# Mutating a nanobody against YaaA

The target is the S4 domain-containing protein YaaA, from the Terrabacteria group: MQIVKIDTPYITLGQLLKVLDVIQTGGQAKWFLAEHVVKVNGEEEDRRGRKIYPQDIVEIDGLEPVRVVAD

The starting nanobody, numbered sequentially along its chain: QLQLVESGGGLVQAGGSMRLSCAASRNSDFSAMGWHRQAPGKQRELVAKISNGITILADSVKGRFTISRDNTKNTVYLQMNSLKVEDTAVYYCAAKVTGPSDWYWGQGTQVTVSS

This is the structural model for those sequences.
């Protein structure tokens, strides 16, 4: 489990993928989500604009699960 | 040539505190800086990373370790509190320059936590 602390009310899934170094640019997020299974709180998600809030759990193919928390 | 220089490691008693520092040998536009560690017989693992104001922490150090960055000097710090014997490892500084680049790694500094 990785802990991601955010200092904003939320971040987008695309922003999260960049911070985790899974993609290099926001434009790559659409391709990544088309080719890999990503879940937010157990539900599959394919939108890079999905808002991720504190206490959400994000599961990404090939990575440890991520919990987002408020800073 | 860009180099990362770690300092602050050593021997500390369990329950104690220690601060690690890592300075880049020259100013660069770093998109991320952070710390990994490798205990004997284990794979290197992420401890903490800071990128664009967002902090990533390993669950095992949540509430005990804090990462911070001094952009003026291209320096990253790891404040380690409530240290445990299982925190014993070589701690490596890592940094990534903005753009298409690989991670740069420091030489590592030993942290040993004794009971």
């Amino acid at each position: 489990m990785q802990i991601v602390k955010i200092d904003t009310p939320y971040i987008t899934l695309g922003q999260l993928l960049k911070v985790l170094d899974v993609i290099q640019t926001g434009g790559q997020a659409k391709w990544f989500l088309a080719e890999h299974v990503v879940k937010v709180n157990g539900e599959e998600e394919d939108r890079r604009g999905r808002k991720i809030y504190p206490q959400d759990i994000v599961e990404i193919d090939g990575l440890e699960p991520v919990r987002v928390v408020a800073d | 040539q860009l180099q990362l220089v770690e300092s602050g490691g050593g021997l500390v008693q369990a329950g104690g505190s220690m601060r690690l520092s890592c300075a880049a040998s020259r100013n660069s536009d770093f998109s991320a800086m952070g710390w990994h560690r490798q205990a004997p017989g284990k794979q290197r693992e992420l401890v903490a990373k800071i990128s664009n104001g967002i902090t990533i922490l390993a669950d095992s150090v949540k509430g005990r370790f804090t990462i911070s960055r001094d952009n003026t000097k291209n320096t990253v710090y790891l404040q380690m509190n409530s240290l445990k014997v299982e925190d014993t490892a070589v701690y490596y500084c890592a940094a990534k320059v903005t753009g298409p680049s690989d991670w740069y790694w420091g030489q590592g500094t030993q942290v040993t936590v004794s009971s």

None of these binders has been made or tested, so all structures and outcomes are predictions.

## Round 1: L57S

Binder L57, in CDR2, becomes a small, polar serine. The starting design cannot be placed reliably on the target, so the leucine has no known partners. With the starting design as the baseline, L57S leaves predicted affinity about level. The variant's placement is also uncertain, and the starting design remains the current lead.

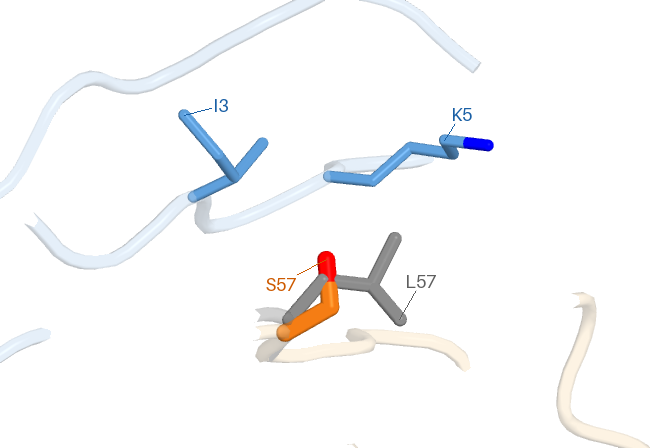
L57S with target I3 and K5, showing the old side chain in gray, the new one in orange and target residues in blue. Only one of the repeated predictions is pictured each time, with dashes for its possible hydrogen bonds; only those that persist from model to model count as bonds in the text.

## Round 2: I56M

The branched I56 in CDR2, whose contacts are also unknown, becomes a flexible methionine. With I56M in place, the target is predicted to be engaged worse than by the current lead. No dependable pose emerges to explain why, and I56 stays.

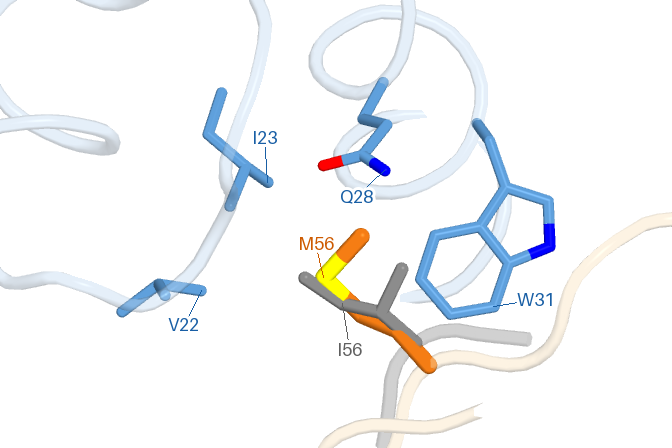
I56M with target V22, I23, Q28 and W31, the old binder overlaid on the new pose.

## Round 3: K96M

In CDR3, K96 has no assignable partner, and methionine removes its charge while keeping much of its length. The K96M variant looks like a worse binder than the current lead in the prediction. Its position is unresolved, so a role for the charge is only a possibility.

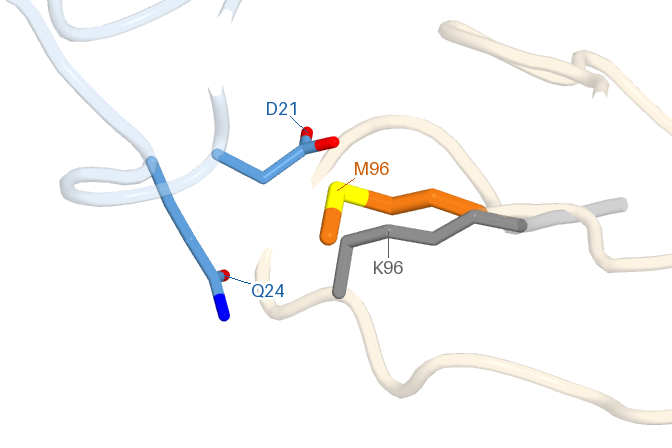
K96M with target D21 and Q24.

## Round 4: K96I

The same lysine now becomes a branched, hydrophobic isoleucine. Predicted binding goes down with K96I. There are again no trustworthy contacts, but two unfavorable nonpolar replacements suggest that the lysine's amino group is useful.

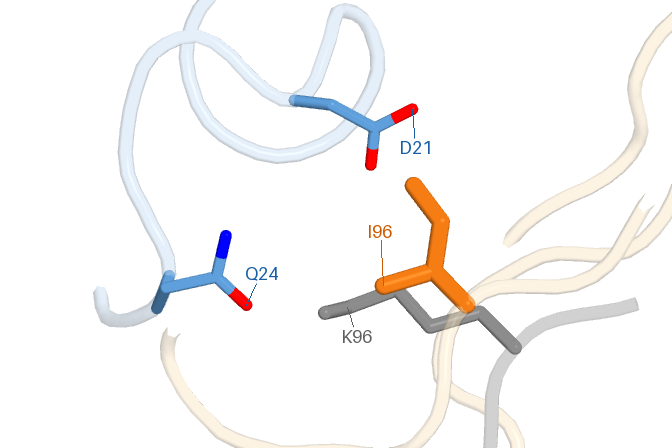
K96I with target D21 and Q24.

## Round 5: G53E

G53 in CDR2, with no established contacts, becomes glutamate. Swap in G53E and the nanobody ends up a weaker predicted binder. Its pose remains uncertain. The loop may need glycine's backbone freedom, or it may tolerate added bulk or negative charge poorly.

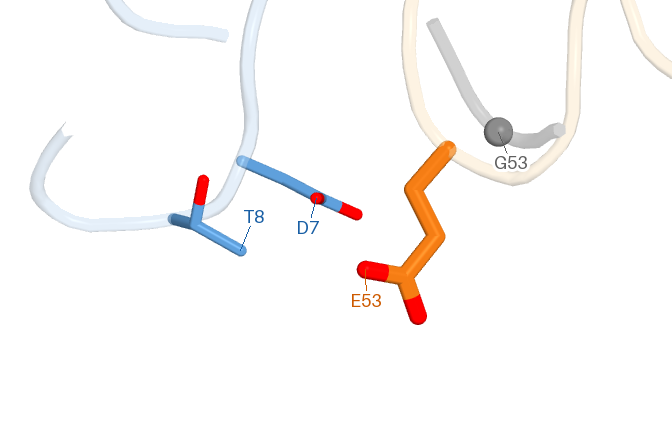
G53E with target D7 and T8.

## Round 6: K49M

Methionine replaces K49, a CDR2 lysine whose partners cannot be assigned. Relative to the current lead, K49M lowers computed affinity. Losing a charged hydrogen-bond donor could be responsible, though there is no reliable structure to support this.

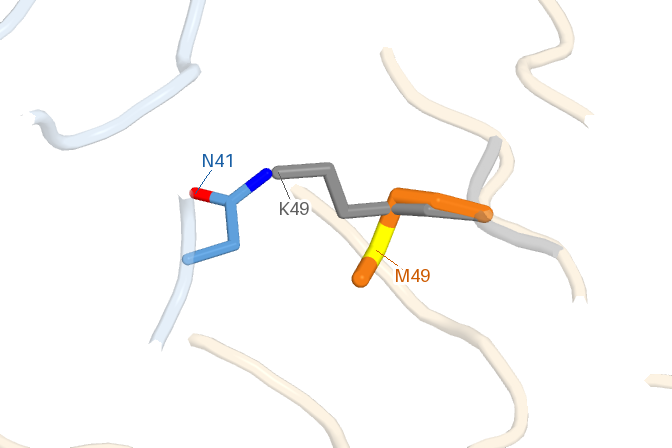
K49M with target N41, the old binder overlaid on the new pose.

## Round 7: K49W

The same K49 becomes a bulky, aromatic tryptophan. With K49W in place, modelled engagement of the target is worse than for the current lead. The binding site is still unclear, but extra hydrophobic surface appears to be no substitute for this lysine.

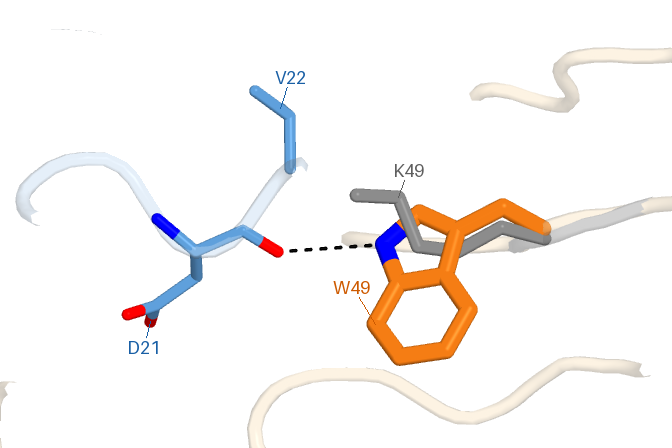
K49W with target D21 and V22, the old binder overlaid on the new pose.

## Round 8: T55Y

T55 in CDR2, another residue without defined contacts, becomes tyrosine. The T55Y variant is predicted to be a worse binder than the current lead. It has no settled pose. Both side chains carry a hydroxyl, so the difference may lie in threonine's compact, branched shape.

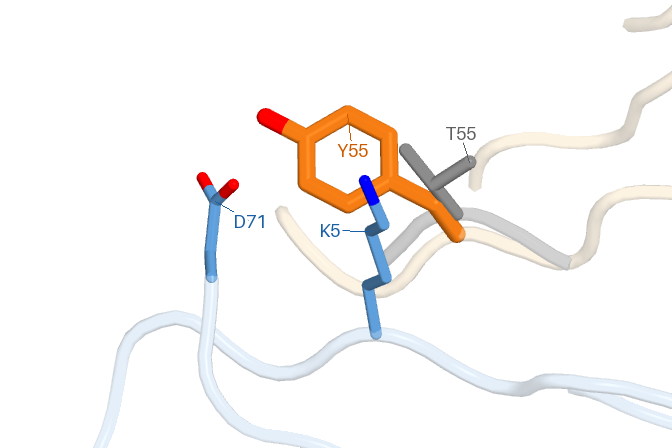
T55Y with target K5 and D71.

## Round 9: L57A

Binder L57, its partners still unknown, is trimmed to alanine. Expected binding goes down with L57A. Neither design docks convincingly, so contacts cannot explain why alanine costs something when serine does not.

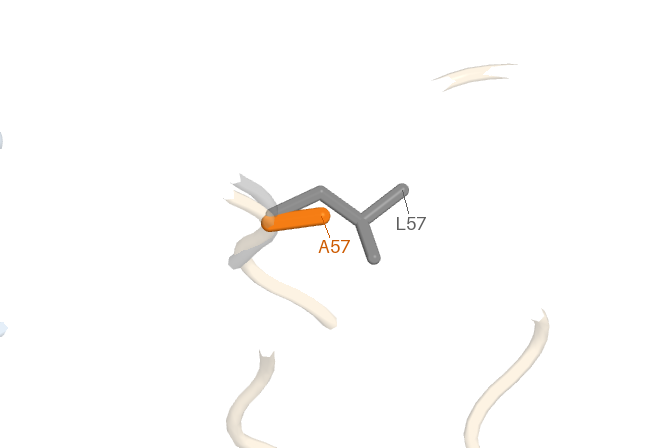
L57A, the old binder overlaid on the new pose, with no target residue near enough to draw.

## Round 10: I56S

Serine replaces binder I56, which still lacks assignable contacts. Swapping in I56S gives a weaker predicted binder, again with an uncertain pose. Together with I56M, this hints at a preference for a branched hydrophobic side chain. The starting design is still the current lead.

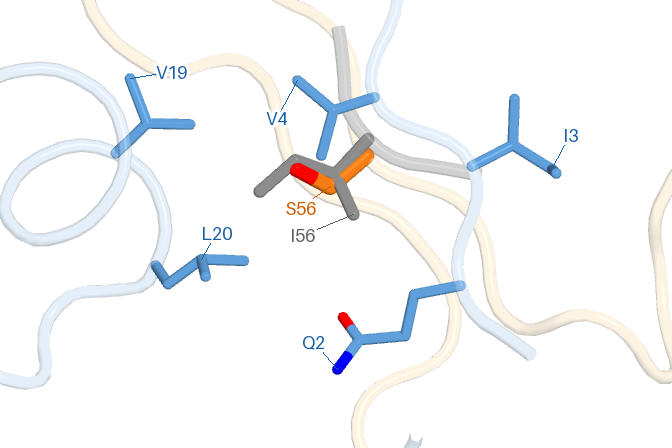
I56S with target Q2, I3, V4, V19 and L20.

## Round 11: A58V

A58 in CDR2, with no known target partner, gains two methyl groups to become valine. With the current lead as the baseline, A58V raises predicted affinity greatly, and it is carried forward.

The nanobody now takes up a credible pose, in which V58 only grazes target M1. So light a contact hardly explains so large a gain. Valine favors extended backbone conformations, so it may help this stretch of the binder line up against the target.

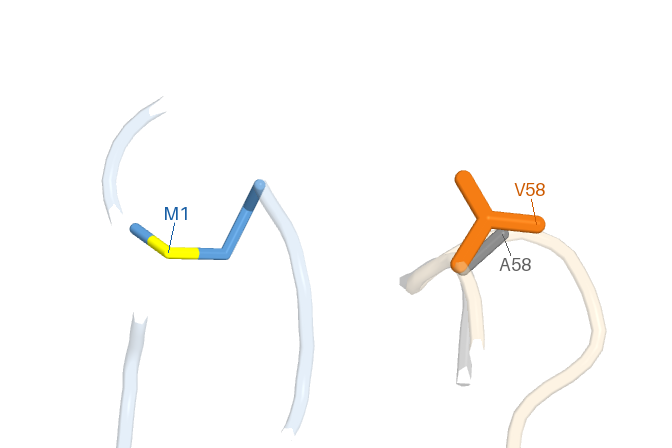
A58V with target M1.

## Round 12: P100A

P100 in CDR3 makes no persistent contact with the target, and alanine removes its constraining ring. With P100A in place, the target is predicted to be engaged better than by the current lead, so the mutation is kept.

A100 merely brushes target Q24, but polar contacts appear elsewhere. Binder K49 hydrogen-bonds to the backbone of target L20, while target D21 gains a hydrogen bond from binder S51 and a salt bridge with binder K96. Removing the proline may let the loop relax and bring these groups together.

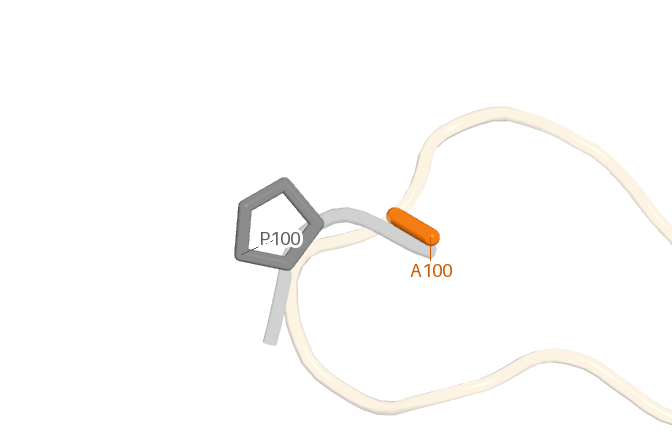
P100A, with no target residue near enough to draw.

## Round 13: N52F

N52 in CDR2 lightly touches K18 and V19 on a target helix, and it becomes phenylalanine. The N52F variant looks like a better binder in the prediction and becomes the current lead.

F52 rests against both residues, probably because its ring suits the valine and the hydrocarbon stem of the lysine. Binder K96 now packs against target D21, and binder W103 hydrogen-bonds to it. In exchange, binder K49 loses its hydrogen bond to target L20 and its salt bridge with D21, and binder S51 loses its bond to D21. The new contacts seem to outweigh these losses.

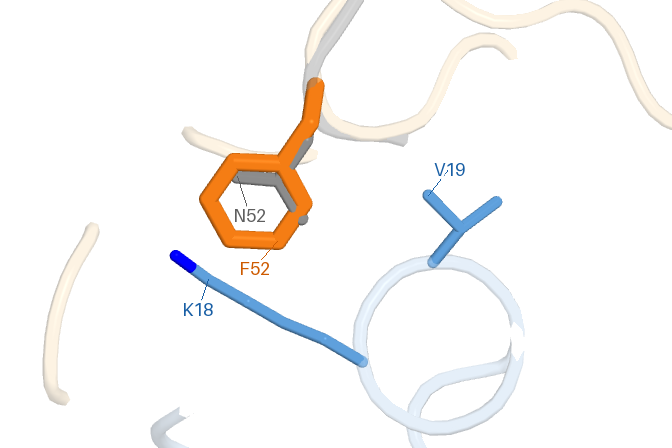
N52F with target K18 and V19.

## Round 14: K49N

Binder K49, now only skimming target V19, L20 and D21, becomes a shorter, neutral asparagine. Predicted binding falls sharply with K49N, and the lysine stays.

The variant can no longer be placed reliably. Methionine, tryptophan and asparagine all fare worse here and all lack positive charge, so attraction to the acidic target D21 may matter even without a steady salt bridge.

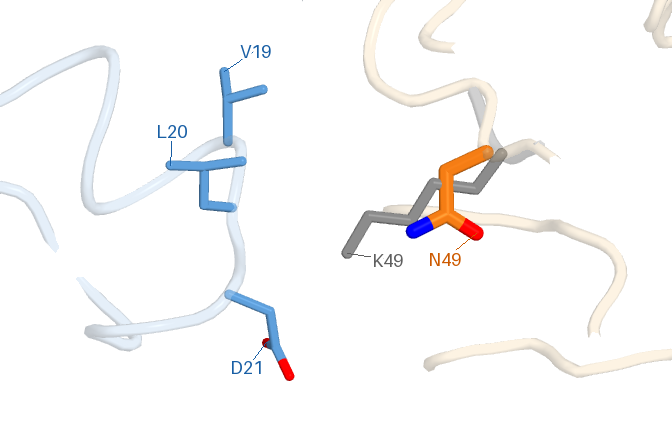
K49N with target V19, L20 and D21, the variant overlaid on the earlier design's pose.

## Round 15: I56V

In the current lead, binder I56 lies against target V4 and V19. Valine keeps its branching but has one carbon fewer. Swap in I56V and the nanobody ends up a stronger predicted binder, so this mutation is carried forward too.

V56 packs against Q2 and V4 on a target strand. Binder K49 gains a hydrogen bond to the backbone of target V19, while binder K96 gives up its packing against target D21. The smaller side chain plausibly lets CDR2 seat more comfortably against the strand and helix.

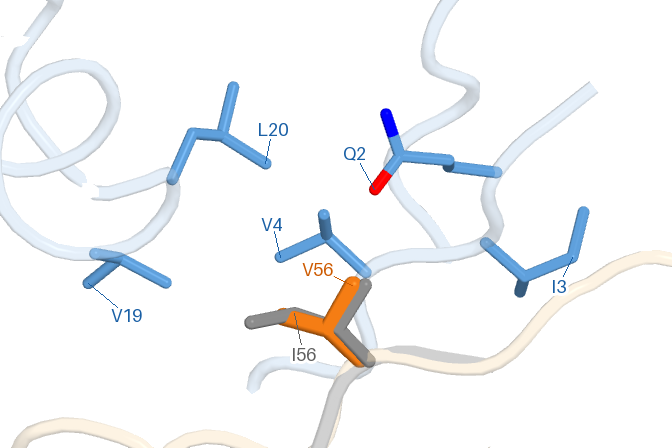
I56V with target Q2, I3, V4, V19 and L20.

## Round 16: F52D

Binder F52, which covers target K18 and V19, becomes a negatively charged aspartate. Compared with the current lead, F52D lowers computed affinity greatly and is dropped.

D52 finds no lasting partner, despite the positive charge on target K18. Binder S51 loses its hydrogen bond and packing with target V19, and binder T55 stops packing against target K5. Binder V56 picks up contacts with target V19 and L20, which do not compensate. Position 52 appears to need nonpolar surface more than a complementary charge.

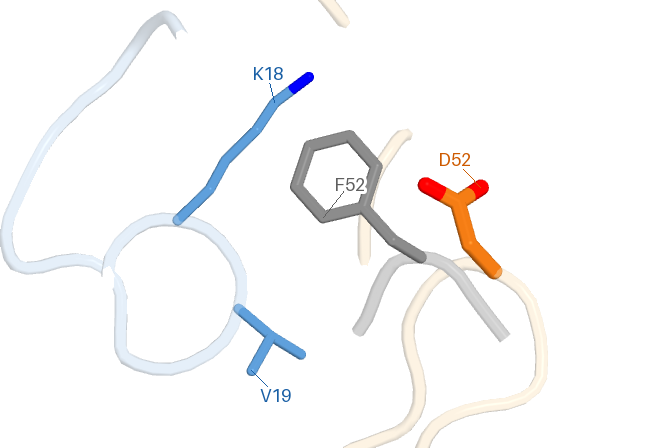
F52D with target K18 and V19.

## Round 17: S101A

S101 in CDR3 makes glancing contact with target Q24, and alanine removes its hydroxyl. With S101A in place, the target is predicted to be engaged about as well as by the current lead, which is retained. A101 touches Q24 just as lightly, suggesting that the hydroxyl contributes little.

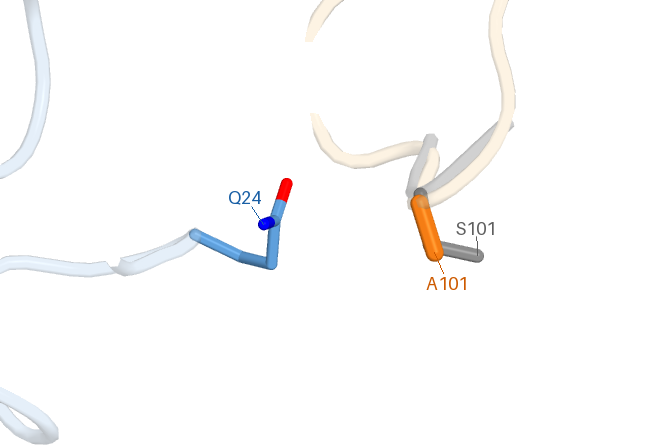
S101A with target Q24.

## Round 18: V56W

Binder V56, nestled against target Q2 and V4, becomes tryptophan. The V56W variant looks like a far worse binder than the current lead in the prediction. It has no dependable pose, possibly because the large ring cannot fit where valine sits.

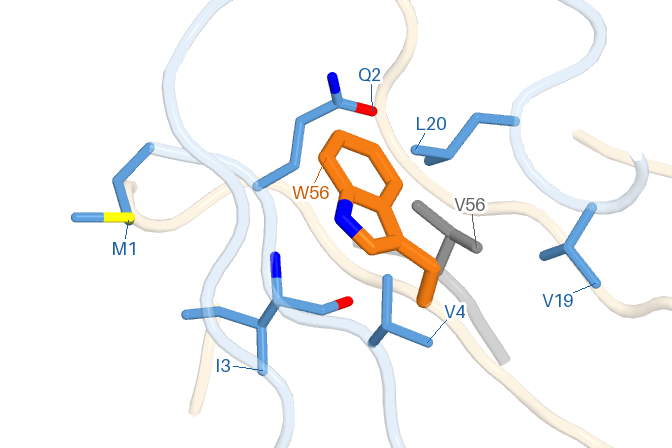
V56W with target M1, Q2, I3, V4, V19 and L20, the variant overlaid on the earlier design's pose.

## Round 19: V56A

The same valine, in contact with target Q2 and V4, shrinks to alanine. Expected binding drops steeply with V56A, and V56 stays. The pose again becomes uncertain. Alanine probably leaves too little surface for packing, and the whole series at this position points to a narrow preference in size and shape.

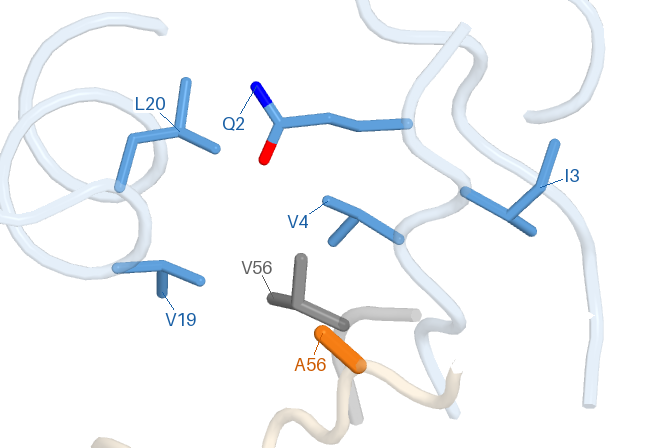
V56A with target Q2, I3, V4, V19 and L20.

## The final design: A58V, P100A, N52F and I56V

The best design carries these four mutations. It has a confidently modelled interface and is predicted to bind far better than the starting nanobody.

Its sequence is: QLQLVESGGGLVQAGGSMRLSCAASRNSDFSAMGWHRQAPGKQRELVAKISFGITVLVDSVKGRFTISRDNTKNTVYLQMNSLKVEDTAVYYCAAKVTGASDWYWGQGTQVTVSS

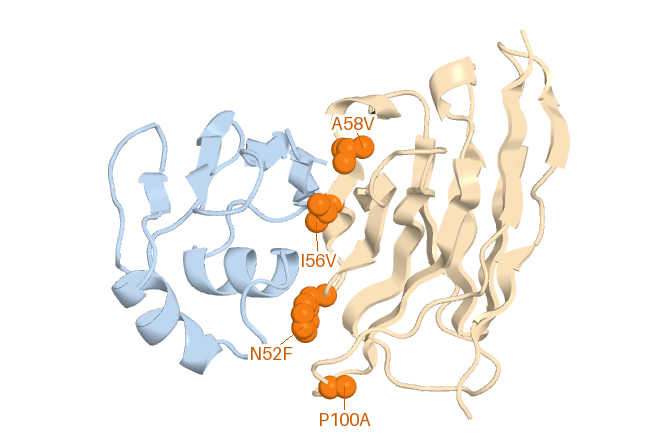
The whole final complex, with the target in pale blue, the binder in pale orange and the side chains that differ from the start as orange spheres.

## What YaaA wants from a binder

The predictions favor a binder that runs alongside the target's N-terminal strand. Binder T55, L57 and D59 form backbone-to-backbone hydrogen bonds with target K5, I3 and M1, respectively, and pack against them. D59 also forms a salt bridge with target R67, although binder K62 brings a like charge close to that arginine. Valine is favored at binder positions 56 and 58, the first apparently for fit and the second perhaps for backbone shape.

At the target helix, the predictions favor nonpolar cover supported by hydrogen bonds. Binder F52 lies on target K18 and V19. Binder S51 and I54 also pack against V19, whose backbone bonds to binder K49 and S51. Nearby, target D21 pairs with binder K96 and accepts a hydrogen bond from binder W103, while K96 also bonds to target Q24. In CDR3, alanine is preferred to proline at 100, and either serine or alanine serves at 101.

The predictions argue against removing the binder's positive charge at 49 or 96, placing an acidic residue at 52 or 53, or introducing tyrosine at 55 or alanine at 57. At 56, they favor valine over every larger or smaller side chain tried.